The target was a YfcL family protein from Pistricoccus aurantiacus.

Target sequence: MSHPQRCEPIIRHVKISFQDTGDHDTMTDPLADRAAAIHEALRHMENHADEDQLFALGYLIPQVPLVMEMAEYEPENVEPEDFDALFAEWLEGTFAEDAMSPQDRGQILMLWLEACQLADAA

Starting minibinder: RRRRRRRRRRRRRRIRLFMQYLRRALKERIAGLSPEEAIEIIERQYRRFRSYPPSGEAAEEFREELMAIIRSA

In silico complex, binder last:
Amino acid sequence: MSHPQRCEPIIRHVKISFQDTGDHDTMTDPLADRAAAIHEALRHMENHADEDQLFALGYLIPQVPLVMEMAEYEPENVEPEDFDALFAEWLEGTFAEDAMSPQDRGQILMLWLEACQLADAA
Amino acid sequence: RRRRRRRRRRRRRRIRLFMQYLRRALKERIAGLSPEEAIEIIERQYRRFRSYPPSGEAAEEFREELMAIIRSA
């Protein structure tokens, strides 16, 4: 861990645990639920996207499940808004890696915020 | 050095997933169009794709794959 700078997402390190509420076979996952809601909102936005918006959506949509694959957390220690923060941080890192123009970053961020608002209303 | 390789592999995976998404989305949009209309859309998207930083080096493969779809329709 001696590298000077990291482009990797900052993911909270939490332990895995099972909630003992009398139902050991079920688990609530607020982070995954939020990610799924945002992913669905982005997919819905695709249905009405113009051709230029497809690139911004294409940048966002596949990264949602990728971020969830990389996340390490305990479901009882997170809240839905933690996903929004995690993804936003991840996105800033990928903008730098990809040398995204300010115009493309702006378009992507606008669509990201719209998806978050749609997921809030759901 | 290992972090650089992981970062580079992760980026390649992101770009592959991006390309897969765009190919599917564009296939759906050109479905049912005349070959002339589909080609016009593909050429317009190729120009955009070529200039879009995460995908520029893959632009020719992308265009070829979409043109193949038109030929097989």

None of these binders was made or assayed; all structures and binding effects are predictions.

## Mutant 1: Y52→D

Binder Y52, in a loop, packed against target F55, M100 and D104. By the model's reckoning, the Y52→D mutant was a far weaker binder than the starting design, which remained the current lead. The aspartate only grazed target A99. Its negative charge was probably unwelcome near target D98 and D104.

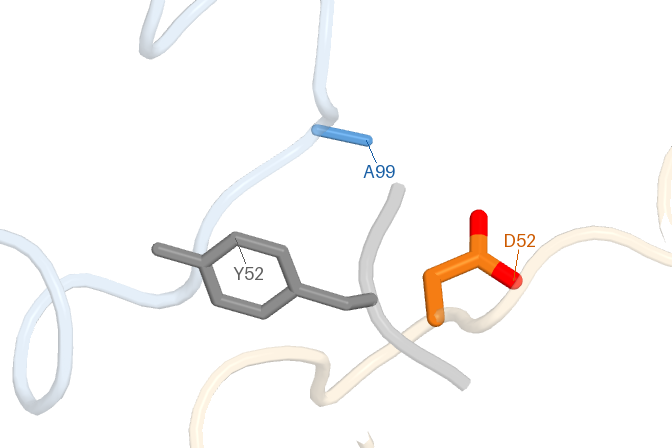
Y52→D near target A99, with the old binder laid onto the new pose; in all close-ups the old side chain is gray, the new one orange and target residues blue. Dashes in these pictures mark polar contacts in a single prediction; only those that persist from model to model count as bonds in the text.

## Mutant 2: R13→E + F18→L + Y52→E

On the binder's first helix, R13 formed a salt bridge with target E69, and F18 lay against target F55, G58 and Y59. Both were replaced along with loop residue Y52. Relative to the current lead, this mutant probably bound much worse. Binder E13 found no steady partner, L18 lost target Y59, and E52 merely brushed target A99. Adding carboxylates opposite an acidic surface was a likely cause, though the replacements could not be judged separately.

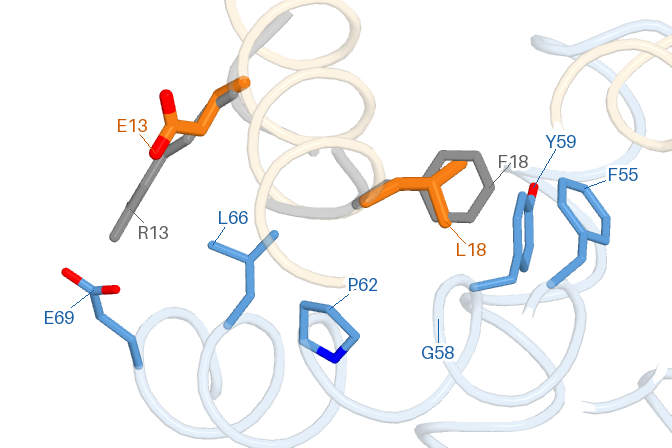
F18→L and R13→E with target F55, G58, Y59, P62, L66 and E69.

## Mutant 3: R11→K + R24→H + R29→H

In the first helix, binder R11 paired with target D98 and R24 with target E46. Binder R29 hydrogen-bonded to the backbone of target E46 and A49 and touched L54. Predicted binding was greatly diminished by R11→K + R24→H + R29→H. Binder K11 bonded to the backbone of target E97 instead, H24 made no lasting contact, and H29 kept only target L54. Histidine is short and mostly uncharged, so the lost salt bridges and hydrogen bonds plausibly added up.

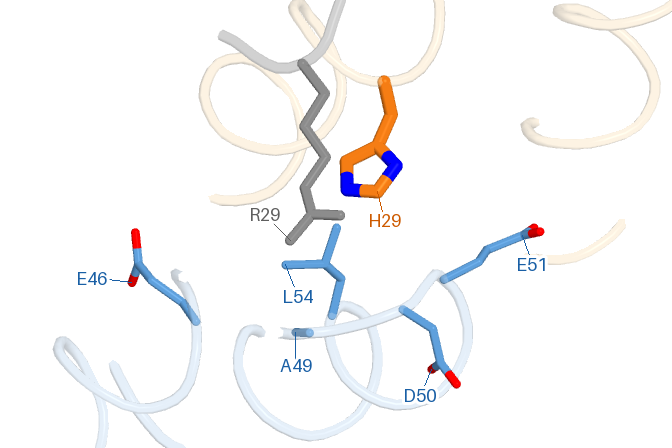
R29→H with target E46, A49, D50, E51 and L54.

## Mutant 4: R13→D

This replacement reversed the charge of binder R13, the partner of target E69. Its computed effect was a looser hold on the target. The aspartate made no steady contact, and the binder shifted its pose. Exchanging attraction to E69 for repulsion would explain the loss.

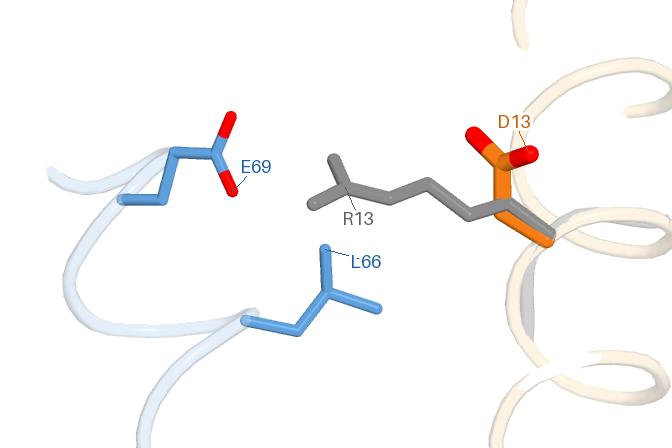
R13→D with target L66 and E69.

## Mutant 5: L22→K

Binder L22, on the first helix, rested on target L54 and F55. Following L22→K, the modelled complex was less stable. The lysine only skimmed target L54, F55 and G58, and binder A25 lost its packing on L54. Although the target is acidic overall, this patch is nonpolar and probably suited a charged group poorly.

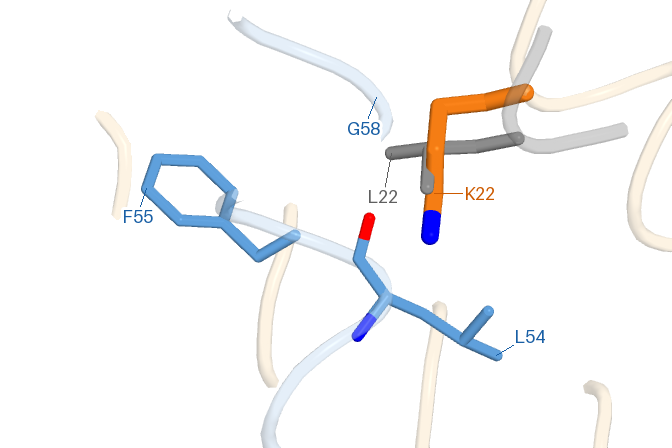
L22→K with target L54, F55 and G58.

## Mutant 6: Y52→G

Glycine removed the binder ring that lay on target F55, M100 and D104. The Y52→G mutant was predicted to bind about as well as the current lead and was not kept. Position 52 made no steady contact, while binder L17 gained one with target L66. The ring thus seemed dispensable, suggesting that aspartate had done harm mainly through its charge.

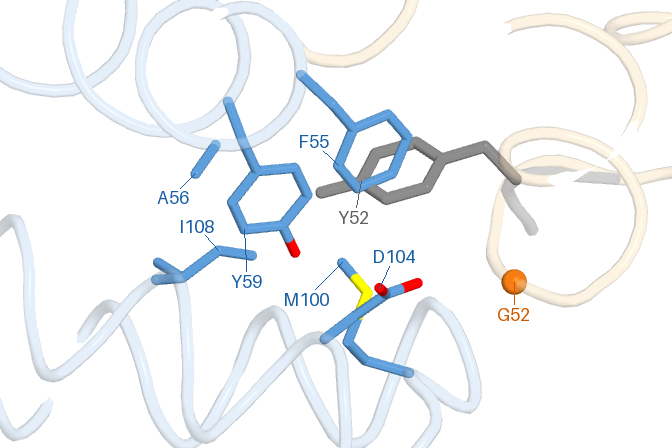
Y52→G with target F55, A56, Y59, M100, D104 and I108.

## Mutant 7: R29→F

Binder R29 bonded to the backbone of target E46 and A49 and packed on L54. By the model's reckoning, R29→F gave a stronger binder, which became the current lead. The phenylalanine gave up the hydrogen bonds but packed against target D50, E51 and L54. A broad nonpolar ring may have covered this surface better than a flexible arginine.

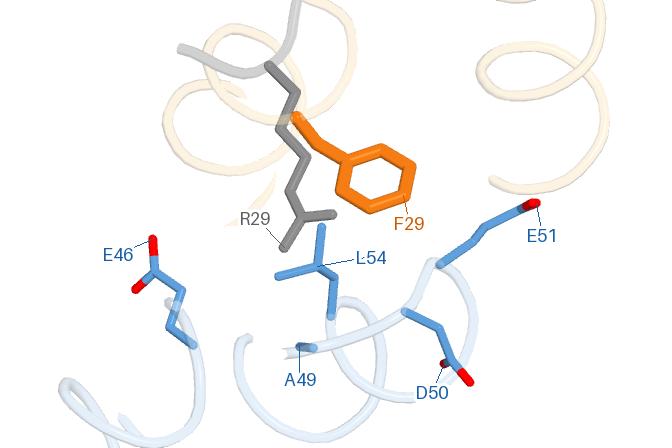
R29→F with target E46, A49, D50, E51 and L54.

## Mutant 8: R13→F + R14→V + R48→M

Binder R13 paired with target E69, while its neighbor R14 packed on target Q63, L66 and T94 and paired with E97 and D98. From the second helix, binder R48 formed salt bridges with target D52 and D104, lay on F55, and hydrogen-bonded to Q107 and the D52 backbone. Relative to the current lead, the mutant probably bound far worse. It could not be placed reliably on the target, perhaps because nonpolar side chains left so many acidic groups without partners.

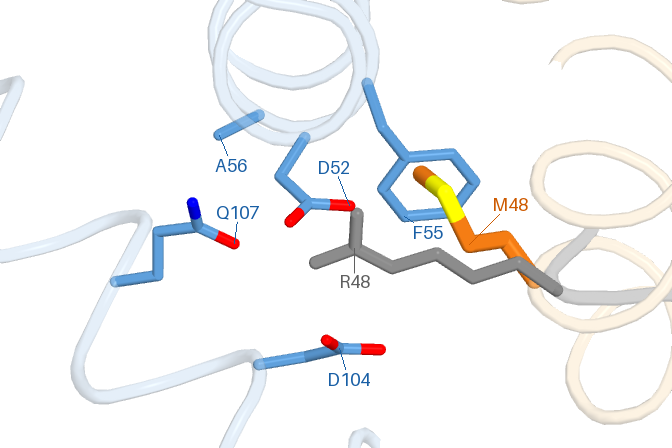
R48→M laid onto the earlier design's pose, with target D52, F55, A56, D104 and Q107.

## Mutant 9: I41→V

Binder I41, in the second helix, touched target E51. Predicted binding was essentially unaffected by I41→V, and isoleucine was retained. Valine made the same contact, so the missing methyl group apparently mattered little.

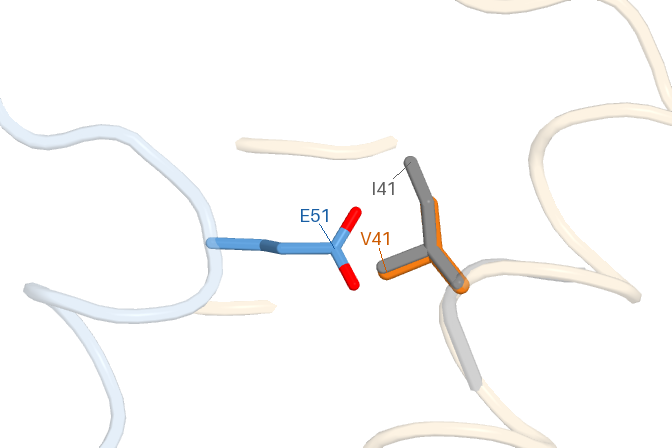
I41→V with target E51.

## Mutant 10: F18→M + A25→I + R48→N

Binder F18 covered target F55, G58 and Y59, A25 lightly touched target E46 and L54, and R48 bridged target D52 and D104. The three replacements together loosened the computed hold. Binder M18 kept the ring's partners and I25 packed against target E46 and L54, but N48 had no steady contact and binder R24 lost its salt bridge to E46. The missing charge pairs may have outweighed the added packing.

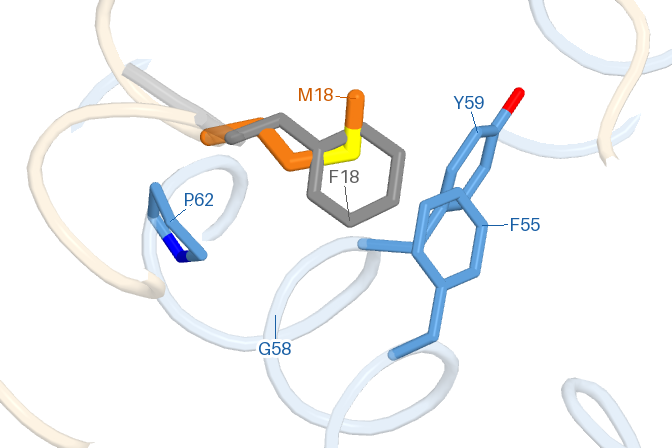
F18→M with target F55, G58, Y59 and P62.

## Mutant 11: R14→P

Binder R14 lay along target Q63, L66 and T94 and paired with E97 and D98. Following R14→P, the predicted complex was much less stable. Proline touched only target T94, and binder R10, R11 and R13 lost their contacts with target M70, D98 and E69, respectively. Besides removing the charge, proline probably disturbed this stretch of helix, since it cannot donate a backbone hydrogen bond.

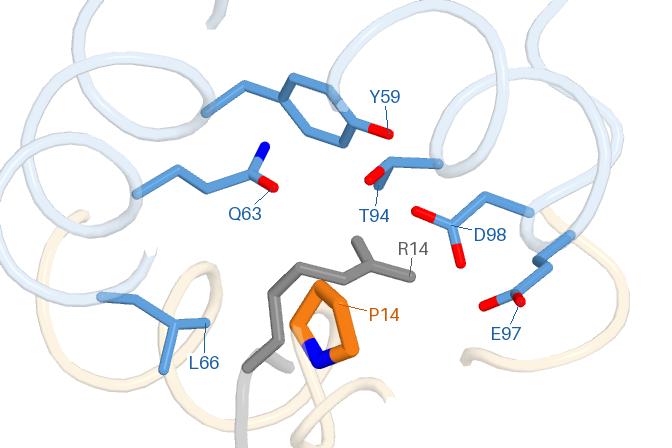
R14→P with target Y59, Q63, L66, T94, E97 and D98.

## Mutant 12: S51→A + Y52→I + A73→L

Neither binder S51, in the second helix, nor the terminal A73 had a steady target contact. Binder Y52 now touched target F55, A99, M100 and D104, hydrogen-bonding to the last. The mutant was predicted to be a stronger binder and became the current lead, with all three replacements added to F29. Binder I52 packed on target D98 and M100, and A25 again packed on target L54, while A51 and L73 made no steady contact. Isoleucine may have suited M100, but alanine's preference for helices could also have helped, and no replacement was tried alone.

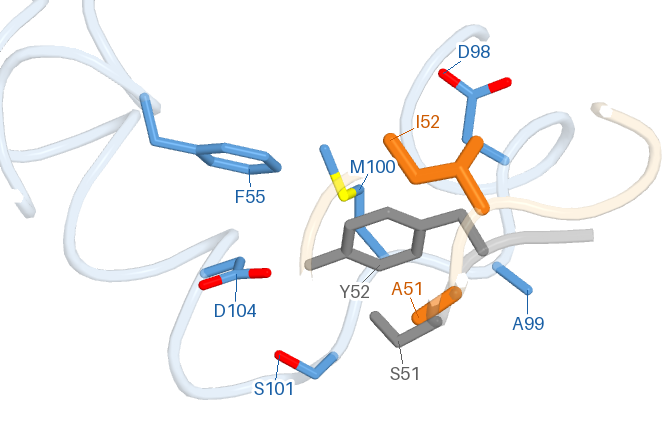
Y52→I and S51→A with target F55, D98, A99, M100, S101 and D104.

## Mutant 13: R14→D + Y21→I + R44→H

Binder R14 paired with target E97 and D98, and R44, on the second helix, with target E51. Binder Y21, on the first helix, packed against target E46, G58, I61 and P62 and hydrogen-bonded to E46. Relative to the current lead, this mutant probably bound much worse. No trustworthy pose emerged. The charge reversal, the missing ring and the lost partner for E51 could each have contributed.

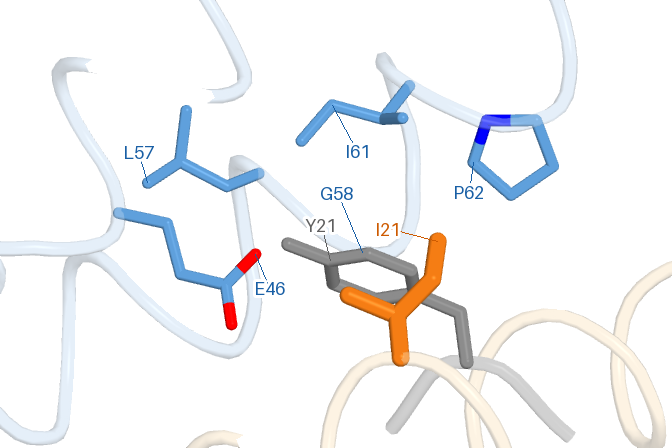
Y21→I laid onto the earlier design's pose, with target E46, L57, G58, I61 and P62.

## Mutant 14: Y21→R

Here only binder Y21 was replaced, removing the ring that lay on target G58, I61 and P62 and bonded to E46. Predicted binding was sharply diminished, and the binder's position became uncertain. Arginine could in principle have paired with E46, but it presumably could not substitute for a flat ring on this largely nonpolar surface.

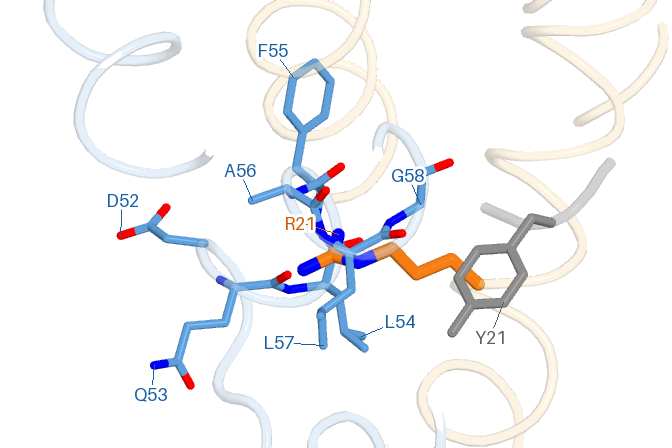
Y21→R laid onto the earlier design's pose, with target D52, Q53, L54, F55, A56, L57 and G58.

## Mutant 15: Y21→R + A25→L + I41→V

The same replacement of binder Y21 was combined with changes to A25, which touched target L54, and I41, which touched target E51. The computed hold was far looser than that of the current lead. Again no reliable pose was found. Y21→R had produced such a loss alone, and its companions evidently did not compensate.

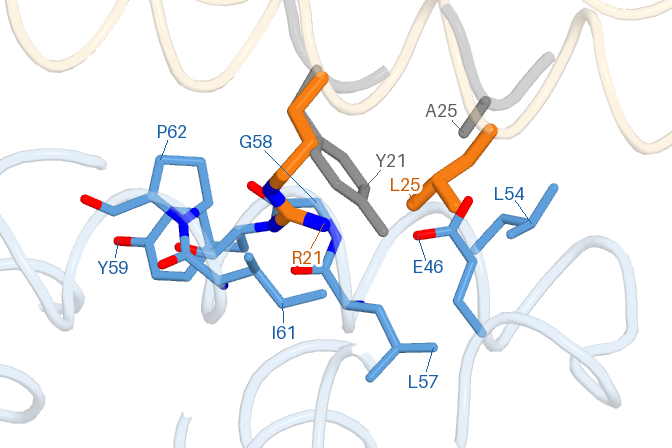
Y21→R and A25→L laid onto the earlier design's pose, with target E46, L54, L57, G58, Y59, I61 and P62.

## Mutant 16: R48→K

Binder R48 paired with target D52 and D104, packed on F55 and hydrogen-bonded to Q107. Following R48→K, the modelled complex was about equally stable, and arginine was retained. Lysine lost target D52 and Q107 but kept F55 and the salt bridge to D104. A long side chain with a positive tip seemed sufficient.

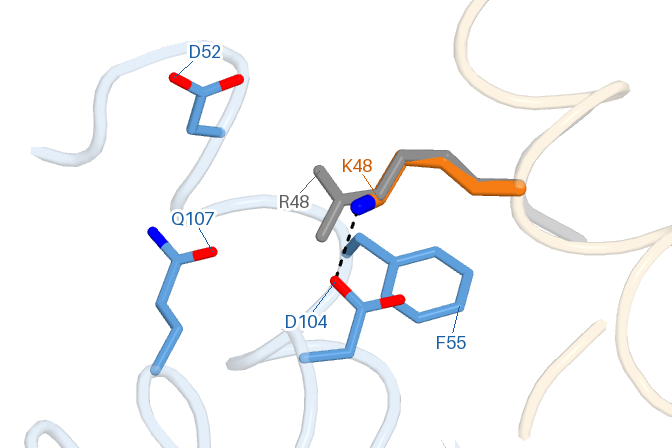
R48→K with target D52, F55, D104 and Q107.

## Mutant 17: R48→L

Leucine put a nonpolar side chain where binder R48 met target D52, F55, D104 and Q107. The R48→L mutant was predicted to be a far weaker binder than the current lead. It had no dependable pose. Set beside the lysine result, this suggested that the position needed positive charge and reach, which leucine lacks.

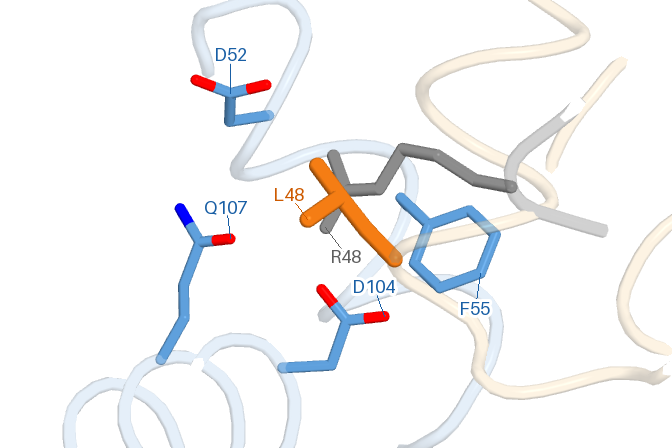
R48→L laid onto the earlier design's pose, with target D52, F55, D104 and Q107.

## Mutant 18: F18→M + Q45→N + R48→N

Binder F18, Q45 and R48 all packed on target F55. Q45, in the second helix, also bonded to the backbone of target E51, and R48 bridged target D52 and D104. By the model's reckoning, the mutant bound far more weakly than the current lead. Binder M18 preserved the ring's contacts, N45 only brushed target E51, L54 and F55, and N48 kept F55 alone. The shorter, neutral asparagines probably could not sustain the polar contacts, though neither was tried in isolation.

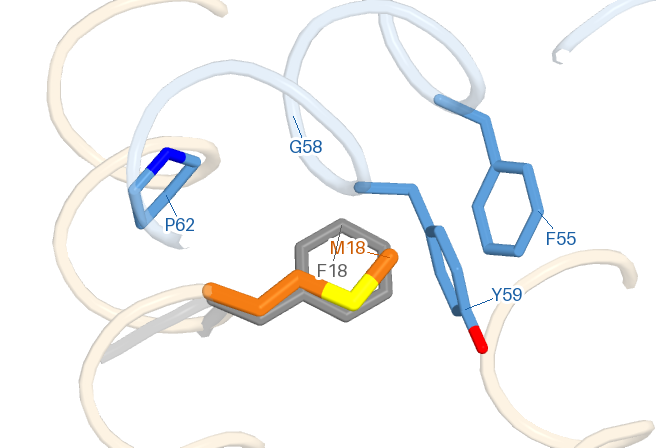
F18→M with target F55, G58, Y59 and P62, the old binder laid onto the new pose.

## Mutant 19: I41→V

Binder I41, still against target E51, was shortened again in the newer lead. Relative to that lead, I41→V probably bound about the same and was not adopted. Valine preserved the contact, suggesting once more that either branched side chain served.

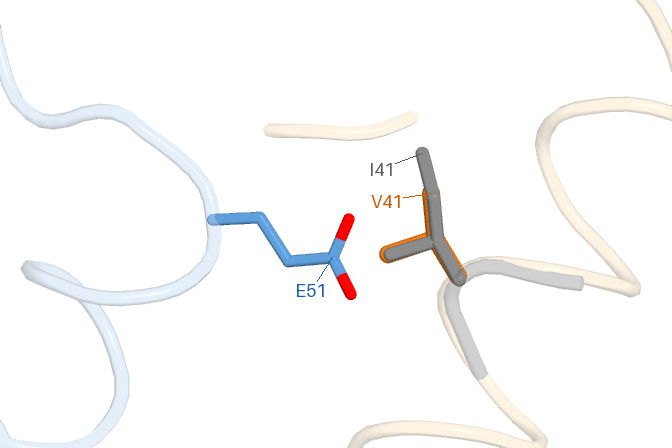
I41→V beside target E51.

## What the predictions favored

The best design came from mutant 12 and carried R29→F + S51→A + Y52→I + A73→L. It was predicted to bind better than the starting design, with a confidently modelled interface.

Final sequence: RRRRRRRRRRRRRRIRLFMQYLRRALKEFIAGLSPEEAIEIIERQYRRFRAIPPSGEAAEEFREELMAIIRSL

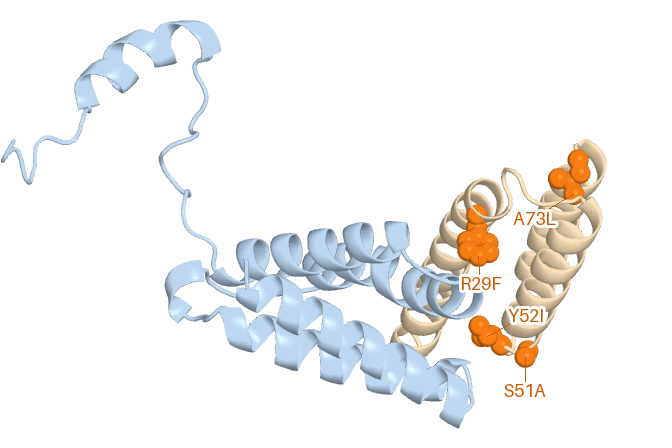
The final complex, with the target pale blue, the binder pale orange and side chains that differ from the start as orange spheres.

The predictions favored a nonpolar center bordered by positive charges. In the center, binder Y21 lay on target G58, I61 and P62 while bonding to E46, and binder F18 and L22 covered target F55. Binder F29 extended the packing to target D50, E51 and L54, and was the only replacement to improve predicted binding alone.

Around this center, the predictions favored arginine at binder position 13 for target E69, arginine at 14 for target E97 and D98, and arginine or lysine at 48 for target D104. Binder R11, R24 and R44 also formed salt bridges, but were changed only in combinations. Binder position 41 accepted isoleucine or valine, and position 52 tolerated glycine and held isoleucine in the best design.

The predictions argued against acidic residues at binder positions 13 and 52, positive charges at 21 and 22, proline at 14, and loss of the positive charge at 48.